# Side-chain swaps in a nanobody against an archaeal AsnC/Lrp domain

A site where a helix lies beside a strand poses a mixed chemical problem: a binder must cover nonpolar side chains while replacing the hydrogen bonds that polar groups lose when water leaves. Here that site belongs to the ligand-binding domain of an archaeal AsnC/Lrp transcription regulator, and the binder is a nanobody. All structures and binding outcomes below are computed, not measured.

Target sequence: MRRGLDVFVGVVSDEKAPTAEVAARIMQVKGVERVYELTGNFDIMVQASSDSASALNGVIENIRACEGVVSSTTYLVLEAHENR

Starting nanobody: QVQLQESGGGLVQAGGSLRLSCAASGRTSSIHGMGWFRQAPGKEREFVATVLLKYGLTVYADFVKGRFTLSRDNAKNMVYLQMNSLKPEDTAVYYCGASNRVILSTDPEMYDYWGQGTQVTVSS

Co-folded model of the target and the binder:
């Protein structure tokens, strides 16, 4: 089990871009694990991770750089609780 | 009940440098995210660089391309923006924004507190 940093990134996408196409571009970013299209204030929620804070900054910047991403908001995961 | 005060703006020739400072006062223990945005005449306020204060996690706008560095002094409730290799297109009023939420965002609407701004003018 690796010690890393996990984030969720809420994305507001361009109204003129199909959300599924933006999601597909985000899926190509190294470090992205899952992409969800959502209802609500964000159009897309991204689950991503990296080995360090500096590498995570790169992942976040690469998500934002995807065509169709207007803005992003990153939530750092402090603790995960899972059913088994 | 948080006040932000920017300083360090001014007139500089292209290729020069400036260091902006933002001091937070008031209920500063509730501040978790801070950053810099800029606004040129006739344009919307534009994301420059933001940070999660506790964790140091930072995002920069694409146009920065390594020219600007955001740093923080948590003991003093300060953030700084070191701006190098300035270009005329960097001319704008620079605003410090802060949030009492633990977020790192490029959207100015996610920030609750704002300073009055400091003018940066880069001549060719």
């Amino acid at each position: 089990m690796r010690r890393g940093l996990d984030v969720f990134v809420g994305v507001v996408s361009d109204e003129k871009a199909p959300t599924a196409e933006v999601a597909a571009r985000i899926m190509q970013v190294k470090g992205v694990e899952r992409v969800y299209e959502l209802t609500g204030n964000f159009d897309i929620m991204v689950q991503a991770s990296s080995d360090s804070a500096s590498a995570l900054n790169g992942v976040i910047e690469n998500i934002r750089a995807c065509e169709g991403v207007v803005s992003s908001t990153t939530y750092l995961v402090l603790e995960a609780h899972e059913n088994r | 009940q948080v006040q932000l005060q920017e300083s360090g703006g001014g007139l500089v020739q292209a290729g020069g440098s400036l260091r902006l400072s933002c001091a937070a006062s008031g209920r500063t223990s509730s501040i978790h995210g801070m950053g810099w945005f800029r606004q040129a005449p006739g344009k919307e306020r534009e994301f420059v660089a933001t940070v999660l204060l506790k964790y140091g996690l930072t995002v920069y706008a694409d146009f920065v391309k390594g020219r600007f560095t955001l740093s923080r002094d948590n003991a003093k409730n300060m953030v700084y923006l070191q701006m190098n290799s300035l270009k005329p297109e960097d001319t704008a009023v620079y605003y410090c924004g802060a949030s009492n939420r633990v977020i790192l965002s490029t959207d100015p609407e996610m920030y609750d507190y704002w300073g009055q701004g400091t003018q940066v003018t880069v001549s060719s």

Numbering is sequential along each chain, with no antibody scheme applied. The nanobody initially sets CDR2 and nearby framework mainly against the helix, and CDR3 along the strand. Each candidate carries swaps in the binder and is compared with the baseline, the best design so far.

## Candidate 1

For L104V with T106D, the prediction is that binding is up. In CDR3, Val104 keeps leucine's backbone hydrogen bond and packing with target Thr74. Asp106 preserves threonine's bonds to the backbone of target Ser72, while adding contact with target Ser71 and a salt bridge to target Arg64. That charge pair is the likeliest source of the gain, though it is not tested alone. Both swaps enter the baseline.

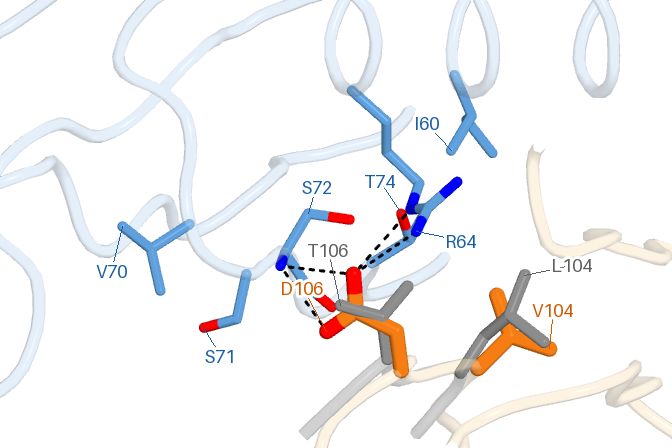
T106D and L104V near target Arg64, Ser72 and Thr74, with old side chains gray, new ones orange and target residues blue. Dashes in these pictures mark polar contacts in a single prediction; the discussion ignores those that don't recur across predictions.

## Candidate 2

G56I with S105G seems, in the model, to hurt binding severely, and no reliable complex emerges. Binder Gly56 in CDR2 has no steady contact, whereas Ser105 in CDR3 hydrogen-bonds to target Thr73 and the Ser72 backbone. Losing that hydroxyl may loosen the loop, or isoleucine may fit poorly where glycine sat.

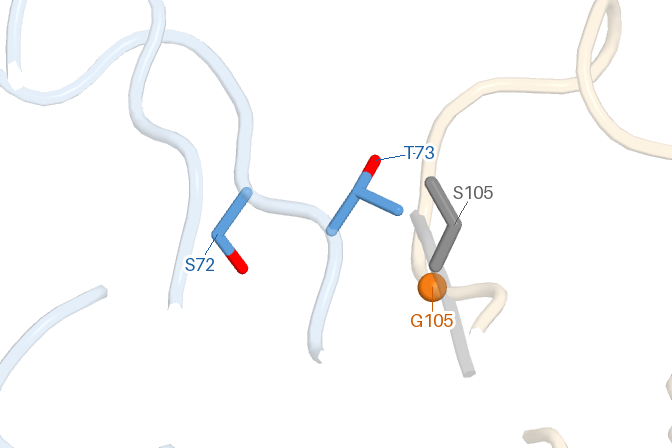
S105G, laid onto the earlier pose, beside target Ser72 and Thr73.

## Candidate 3

Y55K with S105H yields a much looser predicted binder, whose placement is uncertain. Binder Tyr55 in CDR2 rests on target Leu76 and Leu78, nonpolar partners for which lysine's charge seems ill suited. Histidine is probably too bulky to copy serine's close hydrogen bonds to the strand.

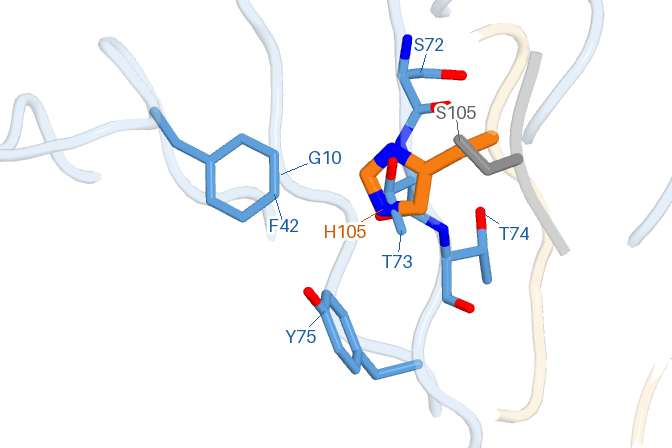
S105H, laid onto the earlier pose, near target Ser72, Thr73 and Tyr75.

## Candidate 4

Given Y55E and S105N, predicted binding drops sharply, again without a dependable pose. The opposite charge at binder position 55 does not rescue the interface, and neither does a smaller polar group at 105. The target's leucines may disfavor either charge, but the loss of binder Ser105 could alone explain both results.

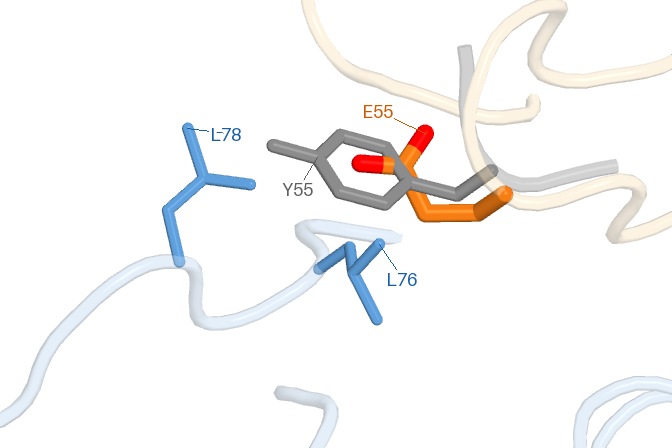
Y55E beside target Leu76 and Leu78.

## Candidate 5

With V104L, D106V and M110A, the binder is expected to end up binding far worse, and its position is unresolved. Binder Leu104 merely restores the starting residue, so suspicion falls on the other CDR3 swaps. Valine cannot form aspartate's salt bridge to target Arg64, and alanine shortens a side chain that leaned on target Thr73.

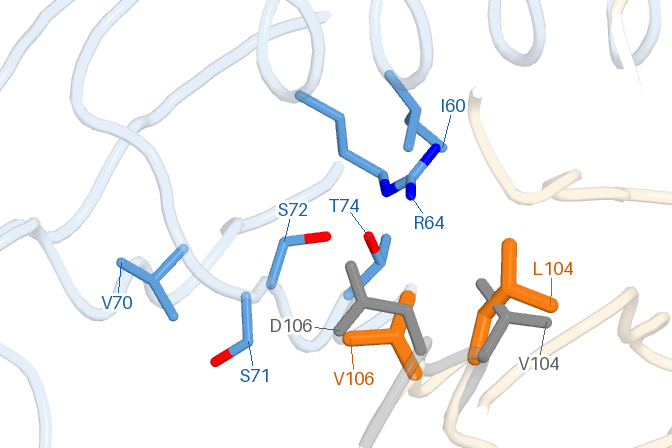
D106V and V104L near target Arg64, Ser72 and Thr74.

## Candidate 6

The G56W, L57R variant is predicted to associate far less readily than the baseline and finds no settled orientation. Binder Leu57 in CDR2 covers target Leu56 and Ile60 on the helix. Arginine would bring charge onto that nonpolar patch, while tryptophan may crowd the neighboring glycine position.

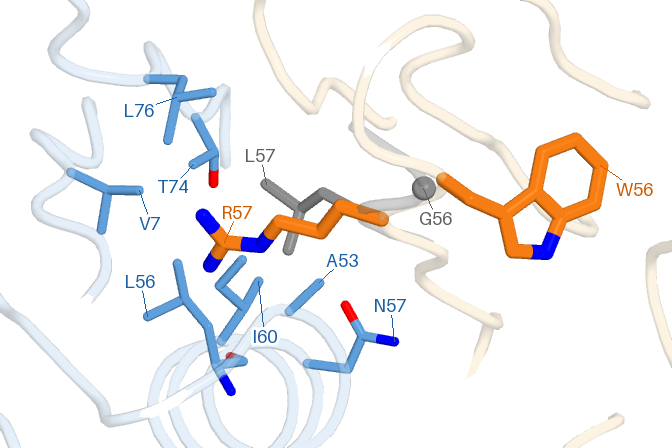
L57R and G56W, laid onto the earlier pose, near target Leu56, Asn57 and Ile60.

## Candidate 7

For G56M, L57P and V59A, computed binding is far down, with no trustworthy structure. Binder Leu57 and Val59 both touch target Ile60, and both replacements offer less surface to cover it. Proline and the loss of glycine could also reshape CDR2.

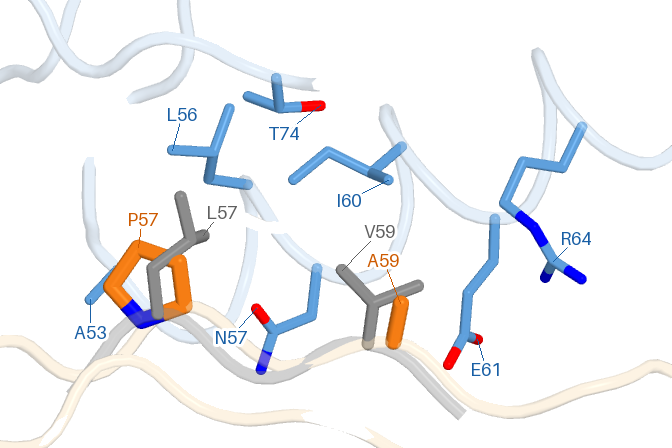
L57P and V59A near target Leu56, Ile60 and Glu61.

## Candidate 8

L57M with V104A appears to hurt predicted binding. Binder Met57 keeps target Ile60 but trades Leu56 for Thr74. Binder Ala104 retains the backbone bond to target Thr74 without valine's packing. Keeping both positions nonpolar may preserve the pose, with a less complete fit.

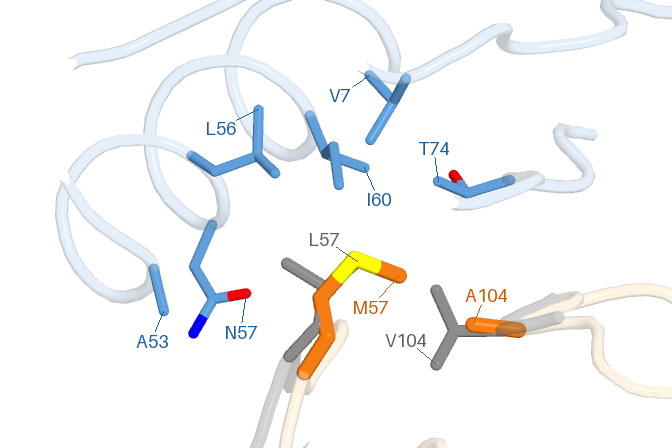
L57M and V104A near target Leu56, Ile60 and Thr74.

## Candidate 9

S99I with V104L yields a tighter predicted binder. Neither serine nor isoleucine at CDR3 position 99 steadily touches the target, and binder Leu104 keeps the backbone bond to target Thr74 but loses the packing. Binder Tyr60 gains a backbone hydrogen bond to target Glu61, while binder Tyr55 leaves target Leu78 and binder Asp62 loses its salt bridge to target Arg64. These contacts do not clearly explain the gain. Both swaps are carried forward.

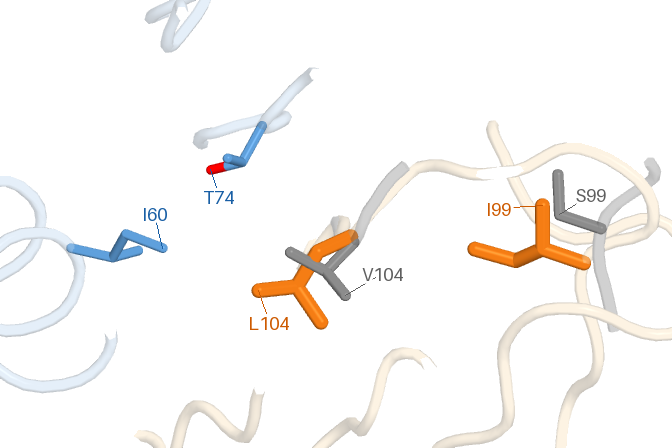
V104L and S99I, shown with target Ile60 and Thr74.

## Candidate 10

Given Y55F and D106N, modelled binding falls steeply. Binder Phe55 still meets target Leu76. Binder Asn106 keeps the bonds to the backbone of target Ser72 but loses the Arg64 salt bridge and nearby packing, and framework Phe47 also leaves that arginine. Since asparagine nearly matches aspartate in shape, the missing charge is the probable cause, although the lost tyrosine hydroxyl may contribute.

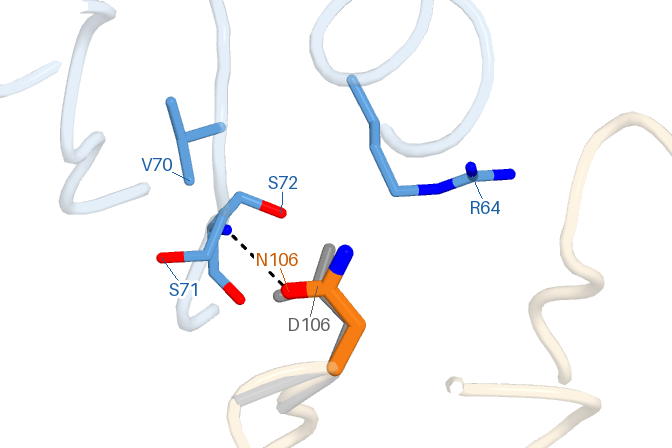
D106N near target Arg64, Ser71 and Ser72.

## Candidate 11

With Y55R and D106P, the binder ends up far worse in predicted binding and cannot be placed reliably. Arginine would set a charge against target Leu76. Proline has neither a carboxylate for target Arg64 nor a backbone NH, so it probably disturbs pairing with target Ser72 too.

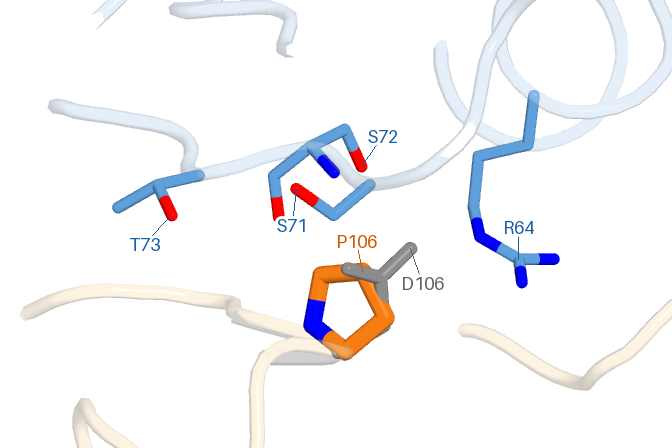
D106P, laid onto the earlier pose, near target Arg64 and Ser72.

## Candidate 12

The S105I, D106T variant is expected to associate much less readily, and its binding mode is undefined. The starting binder docks with Thr106, so losing the salt bridge seems an incomplete explanation. Isoleucine at 105 also removes the hydroxyl serving target Ser72 and Thr73.

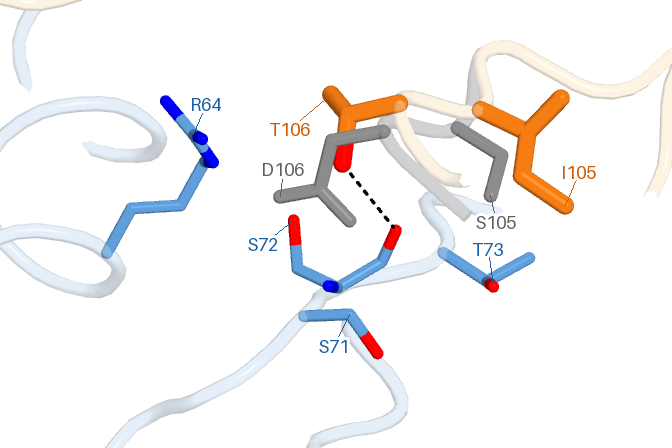
D106T and S105I near target Arg64, Ser72 and Thr73.

## Candidate 13

For L57I, T58R and D107E, predicted binding is sharply down. Binder Ile57 keeps target Ala53 and Leu56 but exchanges Ile60 for Leu76, and binder Arg58 retains the backbone bond to target Asn57. In CDR3, Glu107 turns a glancing contact with target Ser71 into a hydrogen bond, and Leu104 regains packing on target Thr74. The contacts do not account for so large a loss.

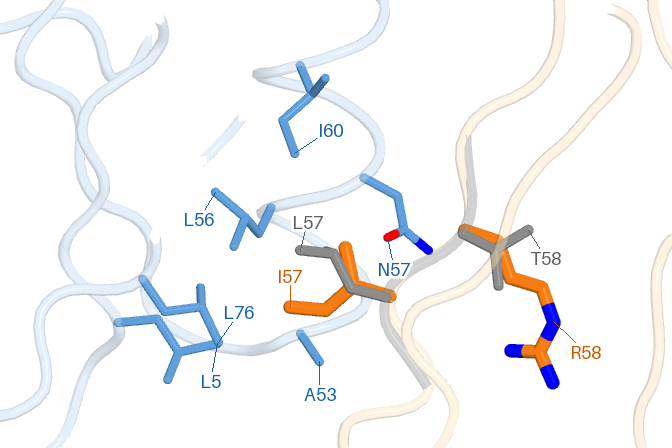
L57I and T58R near target Leu56, Asn57, Ile60 and Leu76.

## Candidate 14

I103L with L104G seems to hurt modelled binding badly. Yet binder Leu103 still lies against target Thr73 and Tyr75, and Gly104 keeps the backbone bond to target Thr74. With the contacts unchanged, one possibility is that flexible glycine makes CDR3 costlier to hold against the strand.

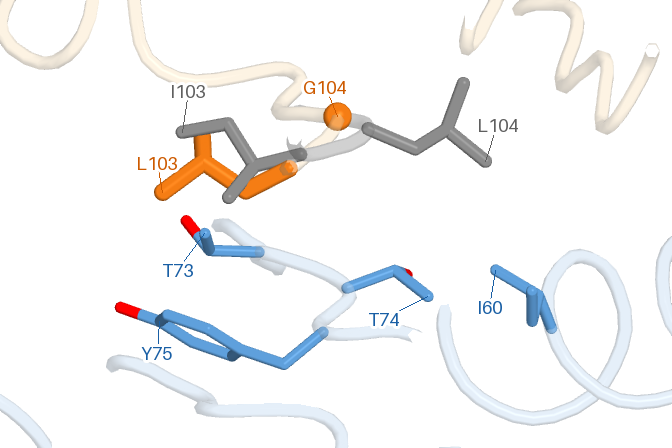
I103L and L104G near target Thr73, Thr74 and Tyr75.

## Candidate 15

L104R with M110A yields a far looser predicted binder with no credible docked arrangement. Binder Leu104 bonds to target Thr74 through its backbone, and a long, charged side chain may not fit there. Binder Met110 only grazes target Phe42 and Thr73, but could support the loop; both candidates lacking it lose their pose.

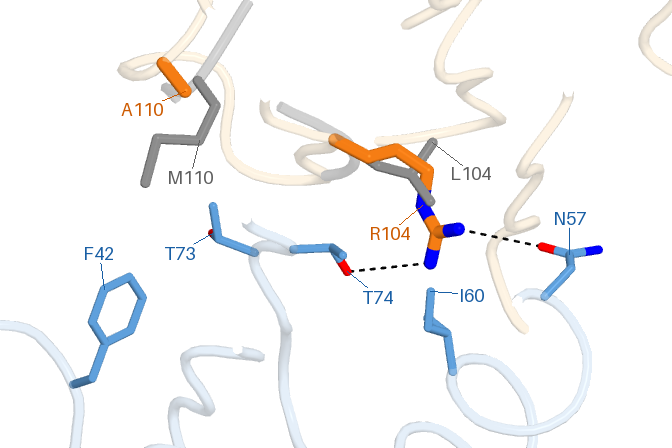
L104R and M110A near target Phe42, Ile60, Thr73 and Thr74.

## Candidate 16

Given K54G, T58V and R101E, predicted binding rises. Binder positions 54 in CDR2 and 101 in CDR3 make no steady target contact before or after, and Val58 keeps threonine's backbone bond to target Asn57. Binder Gly56 gains its own backbone bond to that asparagine, and binder Asp107 settles against target Ser71. Subtle loop adjustment or reduced positive charge may be responsible, but no swap can be credited alone. All three join the baseline.

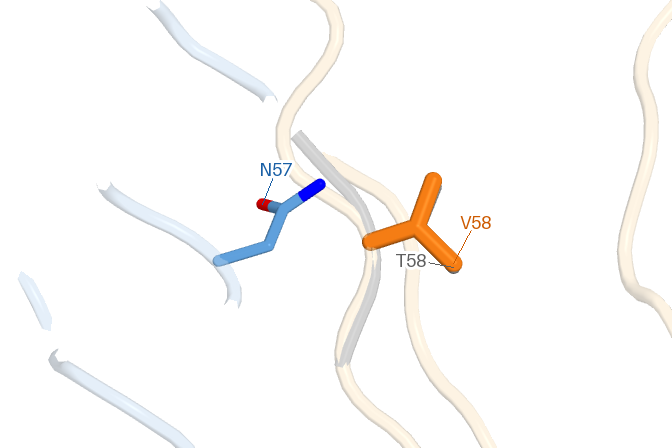
T58V beside target Asn57.

## Candidate 17

With S105G and D106V, the binder is computed to bind far worse, and no convincing complex forms. The swaps remove the hydroxyl that engages target Ser72 and Thr73 and the carboxylate that meets target Arg64, probably leaving too little to position CDR3.

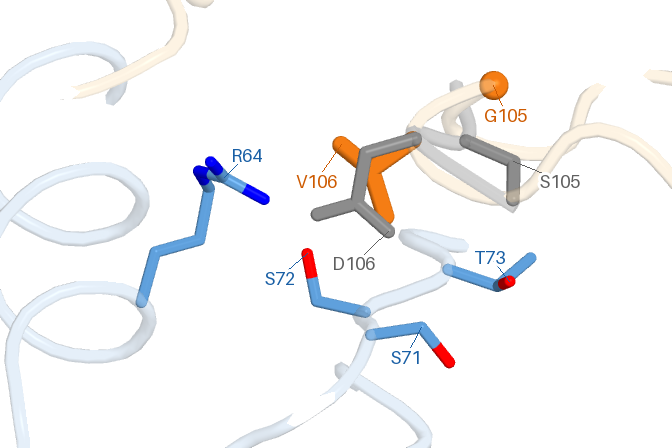
D106V and S105G, laid onto the earlier pose, near target Arg64, Ser72 and Thr73.

## What the predictions favor

Candidate 16 is the best design overall, with a confidently modelled interface and predicted binding far better than the start. It carries K54G, T58V, S99I, R101E and T106D, with position 104 back at leucine.

Final nanobody: QVQLQESGGGLVQAGGSLRLSCAASGRTSSIHGMGWFRQAPGKEREFVATVLLGYGLVVYADFVKGRFTLSRDNAKNMVYLQMNSLKPEDTAVYYCGAINEVILSDDPEMYDYWGQGTQVTVSS

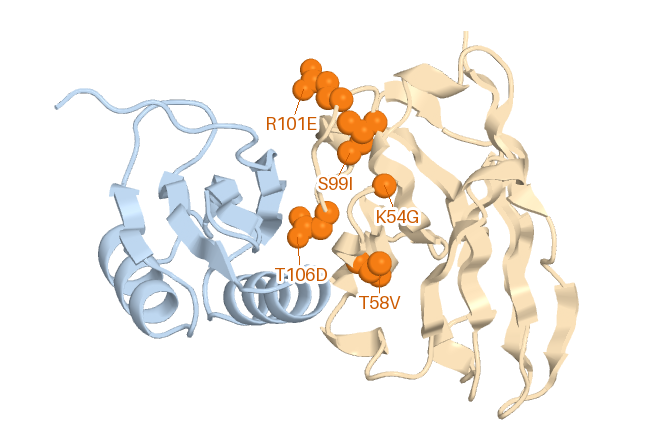
The final complex, with the target pale blue, the binder pale orange and side chains that differ from the start as orange spheres.

Along the strand, the predictions favor backbone pairing of binder positions 104 and 106 with target Thr74 and Ser72. Between them belongs a small hydroxyl side chain, Ser105, and at 106 an aspartate that reaches target Arg64. Binder Ile103 covers target Thr73 and Tyr75, while leucine or valine suits 104.

Toward the helix, the predictions favor nonpolar cover: binder Leu57 on target Ala53, Leu56 and Leu76, Val59 on target Ile60, an aromatic Tyr55 on target Leu76, and Phe47 against target Arg64. Binder Gly56, Val58 and Tyr60 add backbone hydrogen bonds to target Asn57 and Glu61.

The changes to avoid are replacing binder Ser105, removing the charge at 106, introducing charge at 55, 57 or 104, enlarging Gly56, and shrinking 104 or 110 to alanine or glycine. Because every candidate combines swaps, each of these preferences remains an inference.